# Reviewing a nanobody interface on a DUF5615 domain-containing protein

A lone aspartate is the only acidic residue at this site on a DUF5615 domain-containing protein from Planctomycetota. It sits on a largely hydrophobic helical stretch, beside a strand that mixes nonpolar residues with arginines.

Target sequence: MRFIVDQPVSRKIARILRDAGHDAVHAAELGLATAADEGILDHASRDDRIIITQDADFGTLLAFSNRQYPSVILFRMTNGDPLVQGEILMSILDTVRPSLDAGAIVVIGDRMVRLRRLPIRKPRK

Starting nanobody: QVQLQESGGGLVQAGGSLRLSCAASGTILGINSSGWYRQAPGKERELVAGITPNGITIYADSVKGRFTISRDNAKNTVYLQMNSLKPEDTAVYYCAVRVIRYSSGIPRHDYWGQGTQVTVSS

The predicted pose of the binder on its target:
């Protein structure tokens, strides 16, 4: 799978993914360390990468743009230890992969993982 | 040979509850990821709930707070408790197990049950 790890997330997450055989880059490696969320989203879309982030604003951006891609993995954990984050990510990745390939937001929380398919359907008026 | 036997489906009124069971043989659920998928007519099969070997649970947002996945390792069985059922939950529900093959580093063979119909009437 192909990933871009957003700046606030540790470079170790990209390394863990690469060690597992995935194509993962950190935003700093692409000169995107200070890019706005829209810039990260546009790059990920052009380069067919799943975004890994801690910024809930990506979900909002995808909802407003009615996008199916890119897929997003969002860390919403109180424990920010990248080894813990990486362990949980690697444990769920096979289960959520079909949804990530089809377009989804995966939220990794303290108690459970949540999955929402993209595009996010707006409530009917 | 891996076999998954689903039970617990049926017809229920909106607001009701059902509990699905999936008994596995030929694989150990405690060392593989397993879960429940559903497919409504004219729609793609979607993940409803999953559980990893280390007990991490995954839920579709459409069922969060209403459905609970659990696993009994002694009985090699995975369950889906479905509460506050809605007509949009109507689908065939499938149990699935993902067996990982370490020698290739590539996932894996997915095994599927036959499916059990859940129909929620309003």
């Amino acid at each position: 799978m192909r990933f871009i790890v957003d700046q606030p997330v540790s470079r170790k997450i990209a390394r863990i993914l690469r060690d597992a055989g995935h194509d993962a880059v950190h935003a700093a490696e692409l000169g995107l360390a200070t890019a706005a969320d829209e810039g990260i989203l546009d790059h990920a879309s052009r380069d067919d990468r799943i975004i890994i982030t801690q910024d809930a604003d990506f979900g909002t951006l995808l909802a407003f743009s009615n996008r199916q891609y890119p897929s997003v993995i969002l860390f919403r954990m109180t424990n920010g230890d990248p080894l813990v984050q990486g362990e949980i990510l690697m444990s769920i990745l096979d289960t959520v992969r079909p949804s990530l390939d089809a377009g989804a937001i995966v939220v990794i929380g303290d108690r459970m993982v949540r999955l929402r398919r993209l595009p996010i359907r707006k409530p009917r008026k | 040979q891996v076999q998954l036997q689903e039970s617990g489906g049926g017809l229920v009124q909106a607001g009701g509850s059902l509990r699905l069971s999936c008994a596995a043989s030929g694989t150990i659920l405690g060392i593989n990821s397993s879960g429940w998928y559903r497919q409504a007519p004219g729609k793609e099969r979607e993940l409803v709930a999953g559980i990893t070997p280390n007990g991490i649970t995954i839920y579709a947002d459409s069922v969060k707070g209403r459905f609970t996945i659990s696993r009994d390792n002694a009985k090699n069985t995975v369950y889906l408790q479905m509460n506050s059922l809605k007509p949009e939950d109507t689908a065939v529900y499938y149990c699935a197990v993902r067996v990982i093959r370490y020698s290739s580093g590539i996932p894996r063979h997915d095994y599927w049950g036959q499916g059990t119909q859940v129909t929620v009437s309003s």

All structures and outcomes here come from computation, and none has been measured. Residues are numbered sequentially along each chain, without an antibody scheme.

In the starting model, the binder's CDR2 and adjoining framework pair with the target strand through backbone hydrogen bonds, while CDR3 reaches the aspartate, Asp94. Each design makes replacements in the template, meaning the best binder so far.

## Design 1: T57L/P107E/R108I

The binder's Thr57, in CDR2, bonds backbone to backbone with target Val113. In CDR3, Pro107 rests against target Asp94, and Arg108 lies near the like-charged target Arg97.

Between T57L/P107E/R108I and the template, the predicted advantage goes to the template by a wide margin. The variant has no reliable placement on the target, so contacts cannot explain the loss.

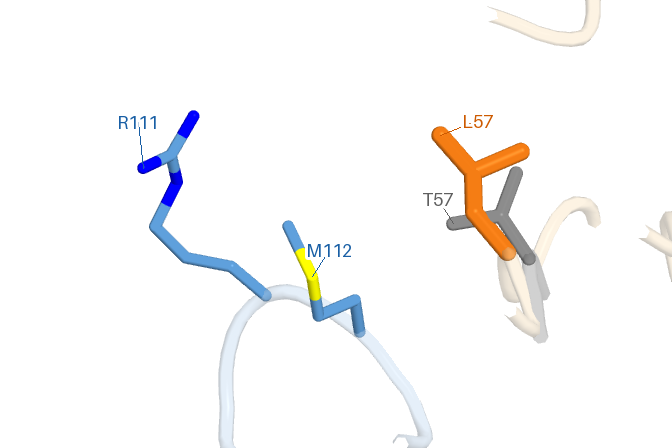
T57L is shown near target Arg111 and Met112, with the old side chain gray, the new one orange and target residues blue. Dashes in these pictures mark polar contacts in a single prediction; the text goes by what most predictions agree on, which may be fewer bonds.

## Design 2: S33Y/Y59L/R108W

Ser33, in CDR1, grazes target Ser91 and Thr95. Tyr59, in CDR2, lies against target Met112 and makes backbone bonds to Val113 and Leu115, while binder Arg108 neighbors target Arg97.

With S33Y/Y59L/R108W in place, predicted binding is far weaker than for the template. No convincing complex emerges. The added aromatic bulk may be hard to accommodate, but no replacement is tested alone.

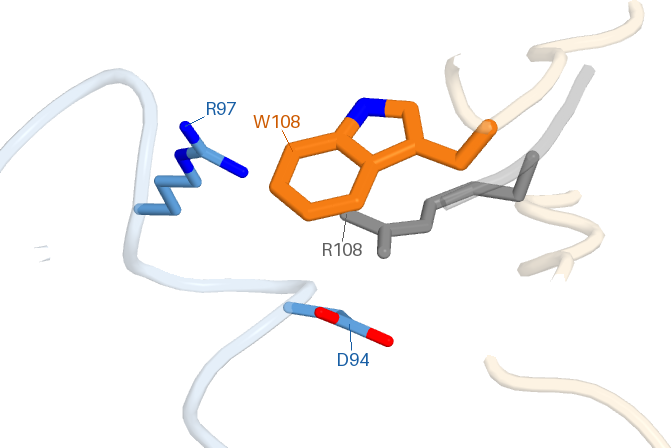
R108W is shown near target Asp94 and Arg97, with the variant laid onto the template's pose.

## Design 3: N54S/I58M/R98M

In CDR2, Asn54 brushes target Ser91, and Ile58 nestles among target Ile92, Thr95 and Val113. Arg98, in CDR3, touches target Asp94 and hydrogen-bonds to its backbone.

Predicted affinity for the N54S/I58M/R98M variant drops sharply, and its pose is uncertain. Methionine has neither isoleucine's branched shape nor arginine's charge, and either difference could matter.

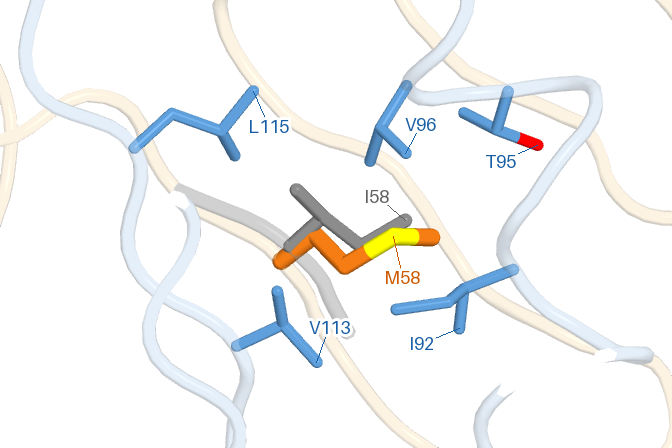
I58M is shown among target Ile92, Thr95, Val96, Val113 and Leu115.

## Design 4: S33Q/I58L/Y59E

The binder's Ser33 skims the target helix, Ile58 contacts both helix and strand, and Tyr59 pairs with the strand beside target Met112.

Introducing S33Q/I58L/Y59E greatly lowers the computed affinity. The model gives no dependable contacts. A charged glutamate beside nonpolar Met112 is one plausible cost, and altered branching at binder position 58 is another.

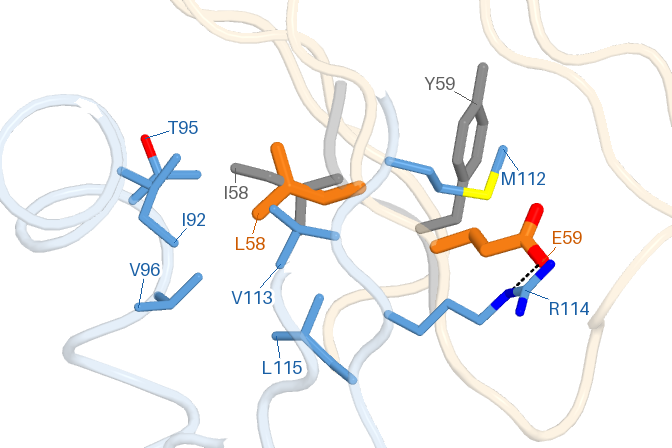
Y59E and I58L are shown with target residues including Ile92, Met112, Val113 and Leu115.

## Design 5: S33R/T57Y/Y59W

Binder Ser33 makes only glancing contact with target Ser91 and Thr95. Binder Thr57 and Tyr59 both take part in the strand pairing.

Applied to the template, S33R/T57Y/Y59W is predicted to strongly disfavor binding. Tyr57 and Trp59 retain the backbone bonds, Arg33 touches target Asp94 and hydrogen-bonds to Thr95, and binder Arg98 gains a salt bridge to Asp94. However, binder Ile56 loses target Ile92, and binder Asp61 loses target Arg116. The larger rings may shift CDR2 unfavorably, though the contacts do not clearly account for so large a loss.

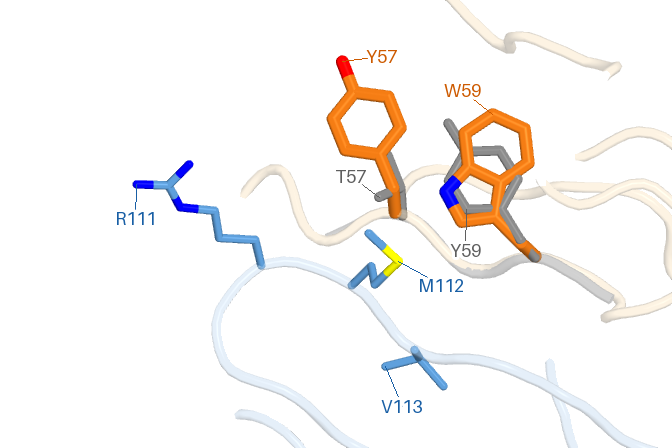
Y59W and T57Y are shown beside target Arg111, Met112 and Val113.

## Design 6: Y59P/R98W/I100V

Binder Tyr59 bonds to the backbone of target Val113 and Leu115. In CDR3, Arg98 bonds to the backbone of target Asp94, a residue that Ile100 only just reaches.

The predicted effect of Y59P/R98W/I100V on binding, judged against the template, is a large reduction, and no settled pose is found. Proline lacks the amide hydrogen used in strand pairing, making it a reasonable suspect alongside the loss of arginine.

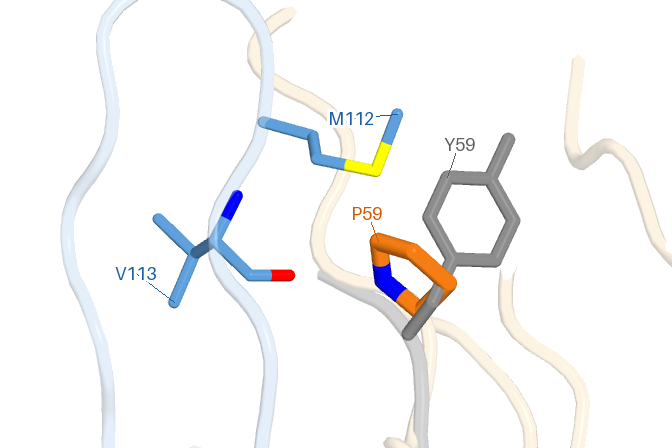
Y59P is shown beside target Met112 and Val113, with the variant laid onto the template's pose.

## Design 7: G30S/N54G/I56S

Gly30, in CDR1, has no lasting target contact. In CDR2, Asn54 lightly touches target Ser91, and Ile56 leans on target Ile88 and Ile92.

Comparing G30S/N54G/I56S with the template, predicted binding heavily favors the template. The variant cannot be placed with confidence. A small, polar serine at position 56 probably gives up useful hydrophobic contact, although the glycine changes could also reshape the loops.

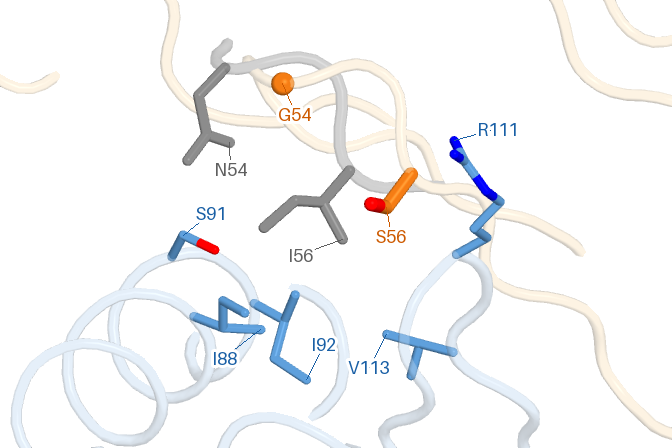
I56S and N54G are shown with target residues including Ile88, Ser91 and Ile92.

## Design 8: T52V/T57M/Y59I

In CDR2, Thr52 sits against target Ile92, while Thr57 and Tyr59 run along the target strand.

With T52V/T57M/Y59I in place, modelled binding is stronger, and this design becomes the template. Val52 keeps the Ile92 contact, and the backbone bonds persist. Ile59 touches target Arg114 as well as Met112, although binder Ile56 loses Ile92. More aliphatic side chains may suit this nonpolar surface, but the gain belongs to the set.

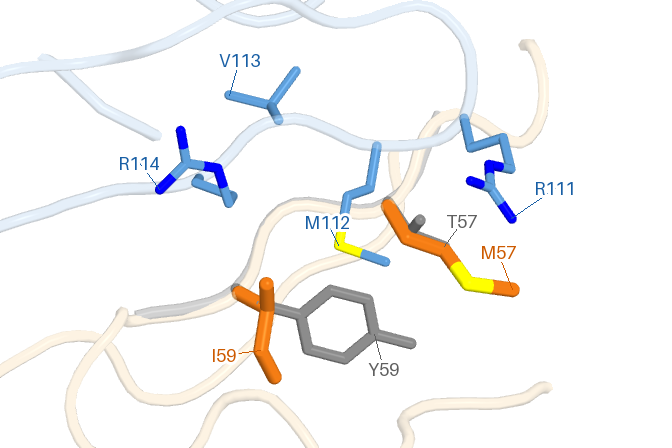
Y59I and T57M are shown along target Arg111, Met112, Val113 and Arg114.

## Design 9: I31P/I100Y/S103G

Ile31 in CDR1 and Ile100 and Ser103 in CDR3 all lack steady target contacts in the template.

Predicted affinity for the I31P/I100Y/S103G variant goes up, and all three replacements are carried forward. Tyr100 now hydrogen-bonds to target Asp94, while Pro31 and Gly103 stay off the interface. Tyrosine's reach and hydroxyl group offer the simplest explanation, though the other two may help through loop shape.

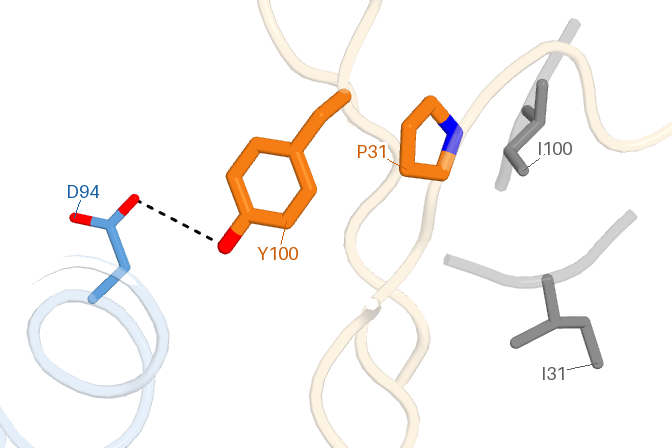
I100Y and I31P are shown with target Asp94, with the previous binder laid onto the new pose.

## Design 10: V52T/I56G/I59Y

Binder Val52 contacts target Ile92, and binder Ile59 contacts target Met112 and Arg114. Both revert to their starting residues, while binder Ile56, which rests on target Ile88, becomes glycine.

Introducing V52T/I56G/I59Y lowers the expected affinity steeply. Thr52 and Tyr59 recover their original contacts, but Gly56 makes no stable contact, and binder Asn54 loses a hydrogen bond to target Ser91. Glycine probably leaves Ile88 uncovered and may loosen CDR2.

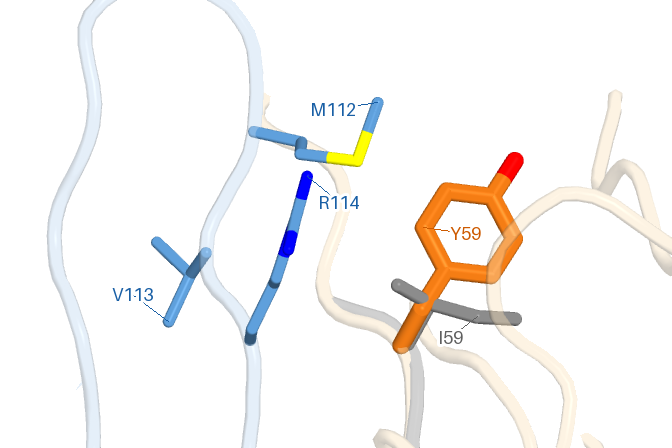
I59Y is shown beside target Met112, Val113 and Arg114.

## Design 11: V52T/I59Y

The same two reversions, facing target Ile92 and the target strand, are made with binder Ile56 retained.

Applied to the template, V52T/I59Y is predicted to be roughly neutral for binding and is not kept. The bond from Asn54 to target Ser91 is again lost, while Ile56 regains target Ile92 and Tyr100 settles against target Asp94.

This comparison singles out I56G as the source of the large loss in design 10. It also suggests that Met57 contributed to the gain in design 8, though that replacement is not tested alone.

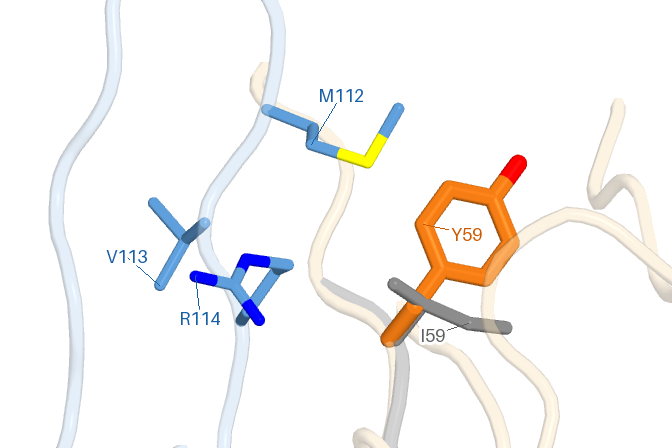
I59Y is shown with target Met112, Val113 and Arg114.

## Design 12: I56M/I58D/R98K

Binder Ile56 touches target Ile88, and binder Ile58 sits among target Ile92, Thr95, Val96 and Val113. Binder Arg98 bonds to the backbone of target Asp94.

Judged against the template, the computed effect of I56M/I58D/R98K is a severe reduction in binding. No trustworthy pose results. Asp58 is the likeliest cause on chemical grounds, since burying a carboxylate among mostly nonpolar side chains costs it favorable contacts with water.

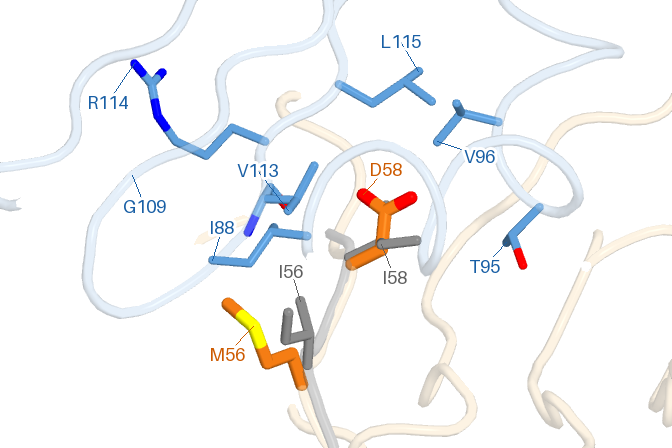
I58D and I56M are shown with target residues including Ile88, Val96 and Val113, with the variant laid onto the template's pose.

## Design 13: S33F/G105N

Ser33, in CDR1, scarcely reaches target Thr95, and Gly105, in CDR3, has no persistent contact.

Between S33F/G105N and the template, the predicted advantage goes to the variant, which becomes the new template. Phe33 lies against Thr95, and Asn105 hydrogen-bonds to the backbone of target Met90. Binder Ile58 also gains target Leu115, and Tyr100 adds packing against target Asp94. Broader coverage of the helix probably helps, with either replacement or both responsible.

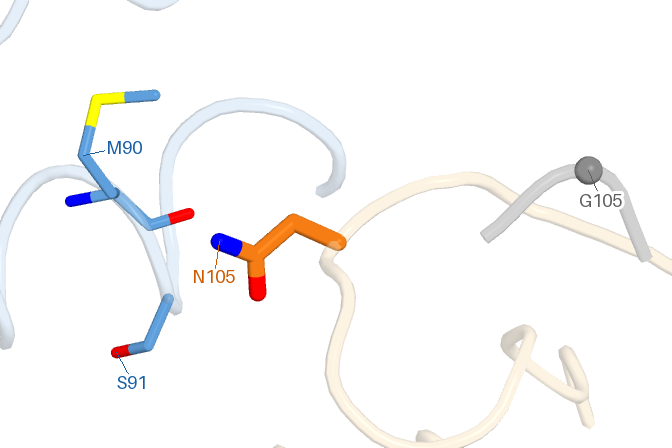
G105N is shown near target Met90 and Ser91, with the previous binder laid onto the new pose.

## Design 14: I58M/R98N/P107K

Binder Ile58 fills the hydrophobic patch between the target's helix and strand. In CDR3, Arg98 now forms a salt bridge with target Asp94, which Pro107 merely brushes.

With I58M/R98N/P107K in place, predicted binding is much weaker than for the template. Met58 loses target Val96, and Asn98 makes no steady contact. Lys107 takes over the salt bridge, yet binder Asn54, Tyr100 and Asn105 all lose their hydrogen bonds to the target. A charge supplied from another position apparently cannot make up for the altered packing and polar network.

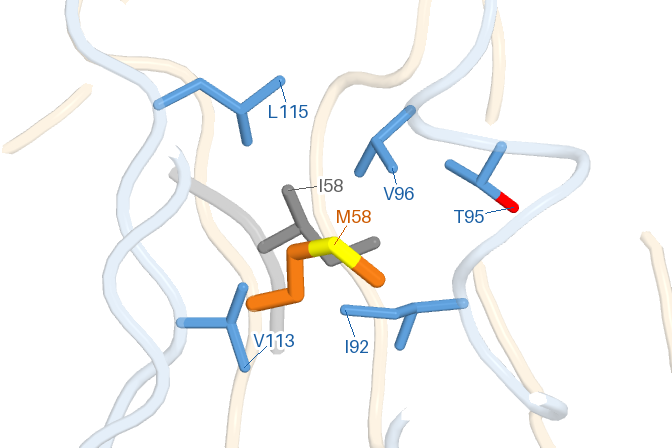
I58M is shown against target Ile92, Thr95, Val96, Val113 and Leu115.

## Design 15: I56M/N105V

Binder Ile56 rests on target Ile88, and binder Asn105 bonds to the backbone of target Met90.

Predicted affinity for the I56M/N105V variant stays about the same, and the template stands. Met56 keeps Ile88 and extends to target Arg111, Met112 and Val113. Val105 only grazes Met90 and Asp94, and binder Arg98 loses its salt bridge. Added packing may offset the lost polar contacts, or both effects may be small.

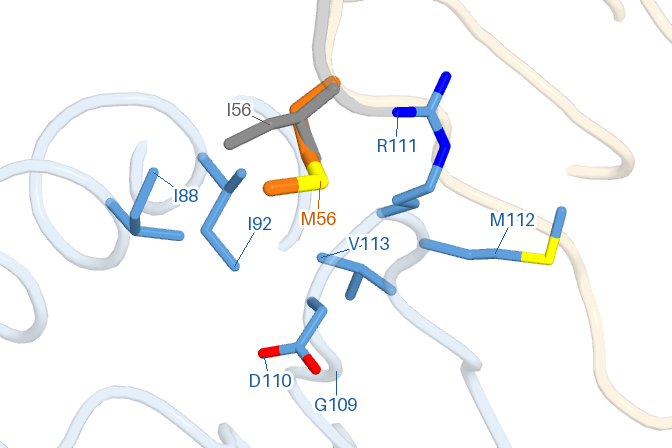
I56M is shown with target residues including Ile88, Arg111, Met112 and Val113.

## Design 16: I56E/I59L

Binder Ile56 contacts target Ile88, while binder Ile59 lies against target Met112 and pairs with the strand.

Introducing I56E/I59L leaves the computed affinity essentially unchanged, so neither replacement is kept. Glu56 still touches Ile88, and Leu59 preserves the strand contacts, although binder Ile58 loses target Leu115. Glutamate's methylene groups may provide the packing that glycine cannot, so position 56 need not be strictly hydrophobic.

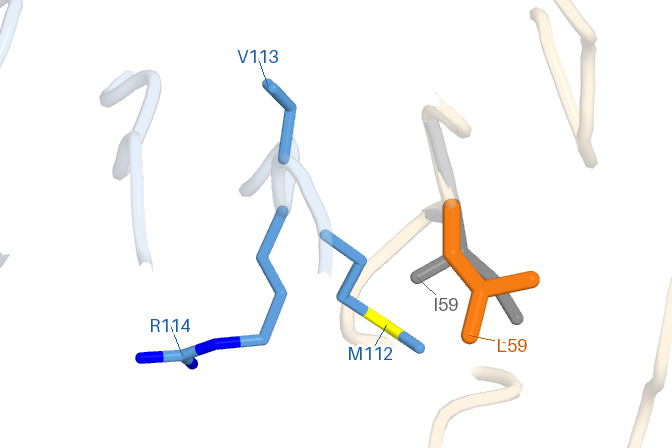
I59L is shown beside target Met112, Val113 and Arg114.

## The resulting binder and what the target wants

Design 13 is the best overall, with predicted binding far stronger than at the start. It carries I31P/S33F/T52V/T57M/Y59I/I100Y/S103G/G105N.

Final sequence: QVQLQESGGGLVQAGGSLRLSCAASGTILGPNFSGWYRQAPGKERELVAGIVPNGIMIIADSVKGRFTISRDNAKNTVYLQMNSLKPEDTAVYYCAVRVYRYGSNIPRHDYWGQGTQVTVSS

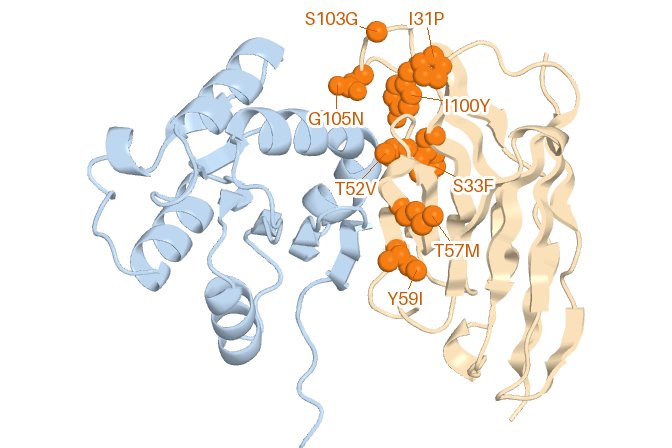
The whole final complex is shown with the target pale blue, the binder pale orange and side chains that differ from the start as orange spheres.

The predictions favor a binder that pairs with the target strand through the backbone of positions 57, 59 and 61. Methionine suits 57, and isoleucine, leucine or tyrosine can serve at 59. The framework supports this edge, with Leu47 against target Leu115 and Asp61 forming a salt bridge to target Arg114.

At the center, they favor isoleucine at binder position 58, reaching both helix and strand. Every design replacing it fares far worse, though always with other changes. Position 56 needs enough side chain to cover target Ile88, as isoleucine, methionine and glutamate provide, while 52 accepts valine or threonine.

Along the helix, the favored arrangement puts binder Arg98 and Tyr100 on target Asp94, Phe33 against target Thr95, and Asn54 and Asn105 within bonding reach of target Ser91 and Met90. Those last two bonds appear dispensable in some combinations.

The clearest thing to avoid is glycine at binder position 56. On the weaker evidence of combined replacements, the predictions also discourage serine at 56, aspartate at 58, proline or glutamate at 59, large rings at both 57 and 59, and replacing Arg98.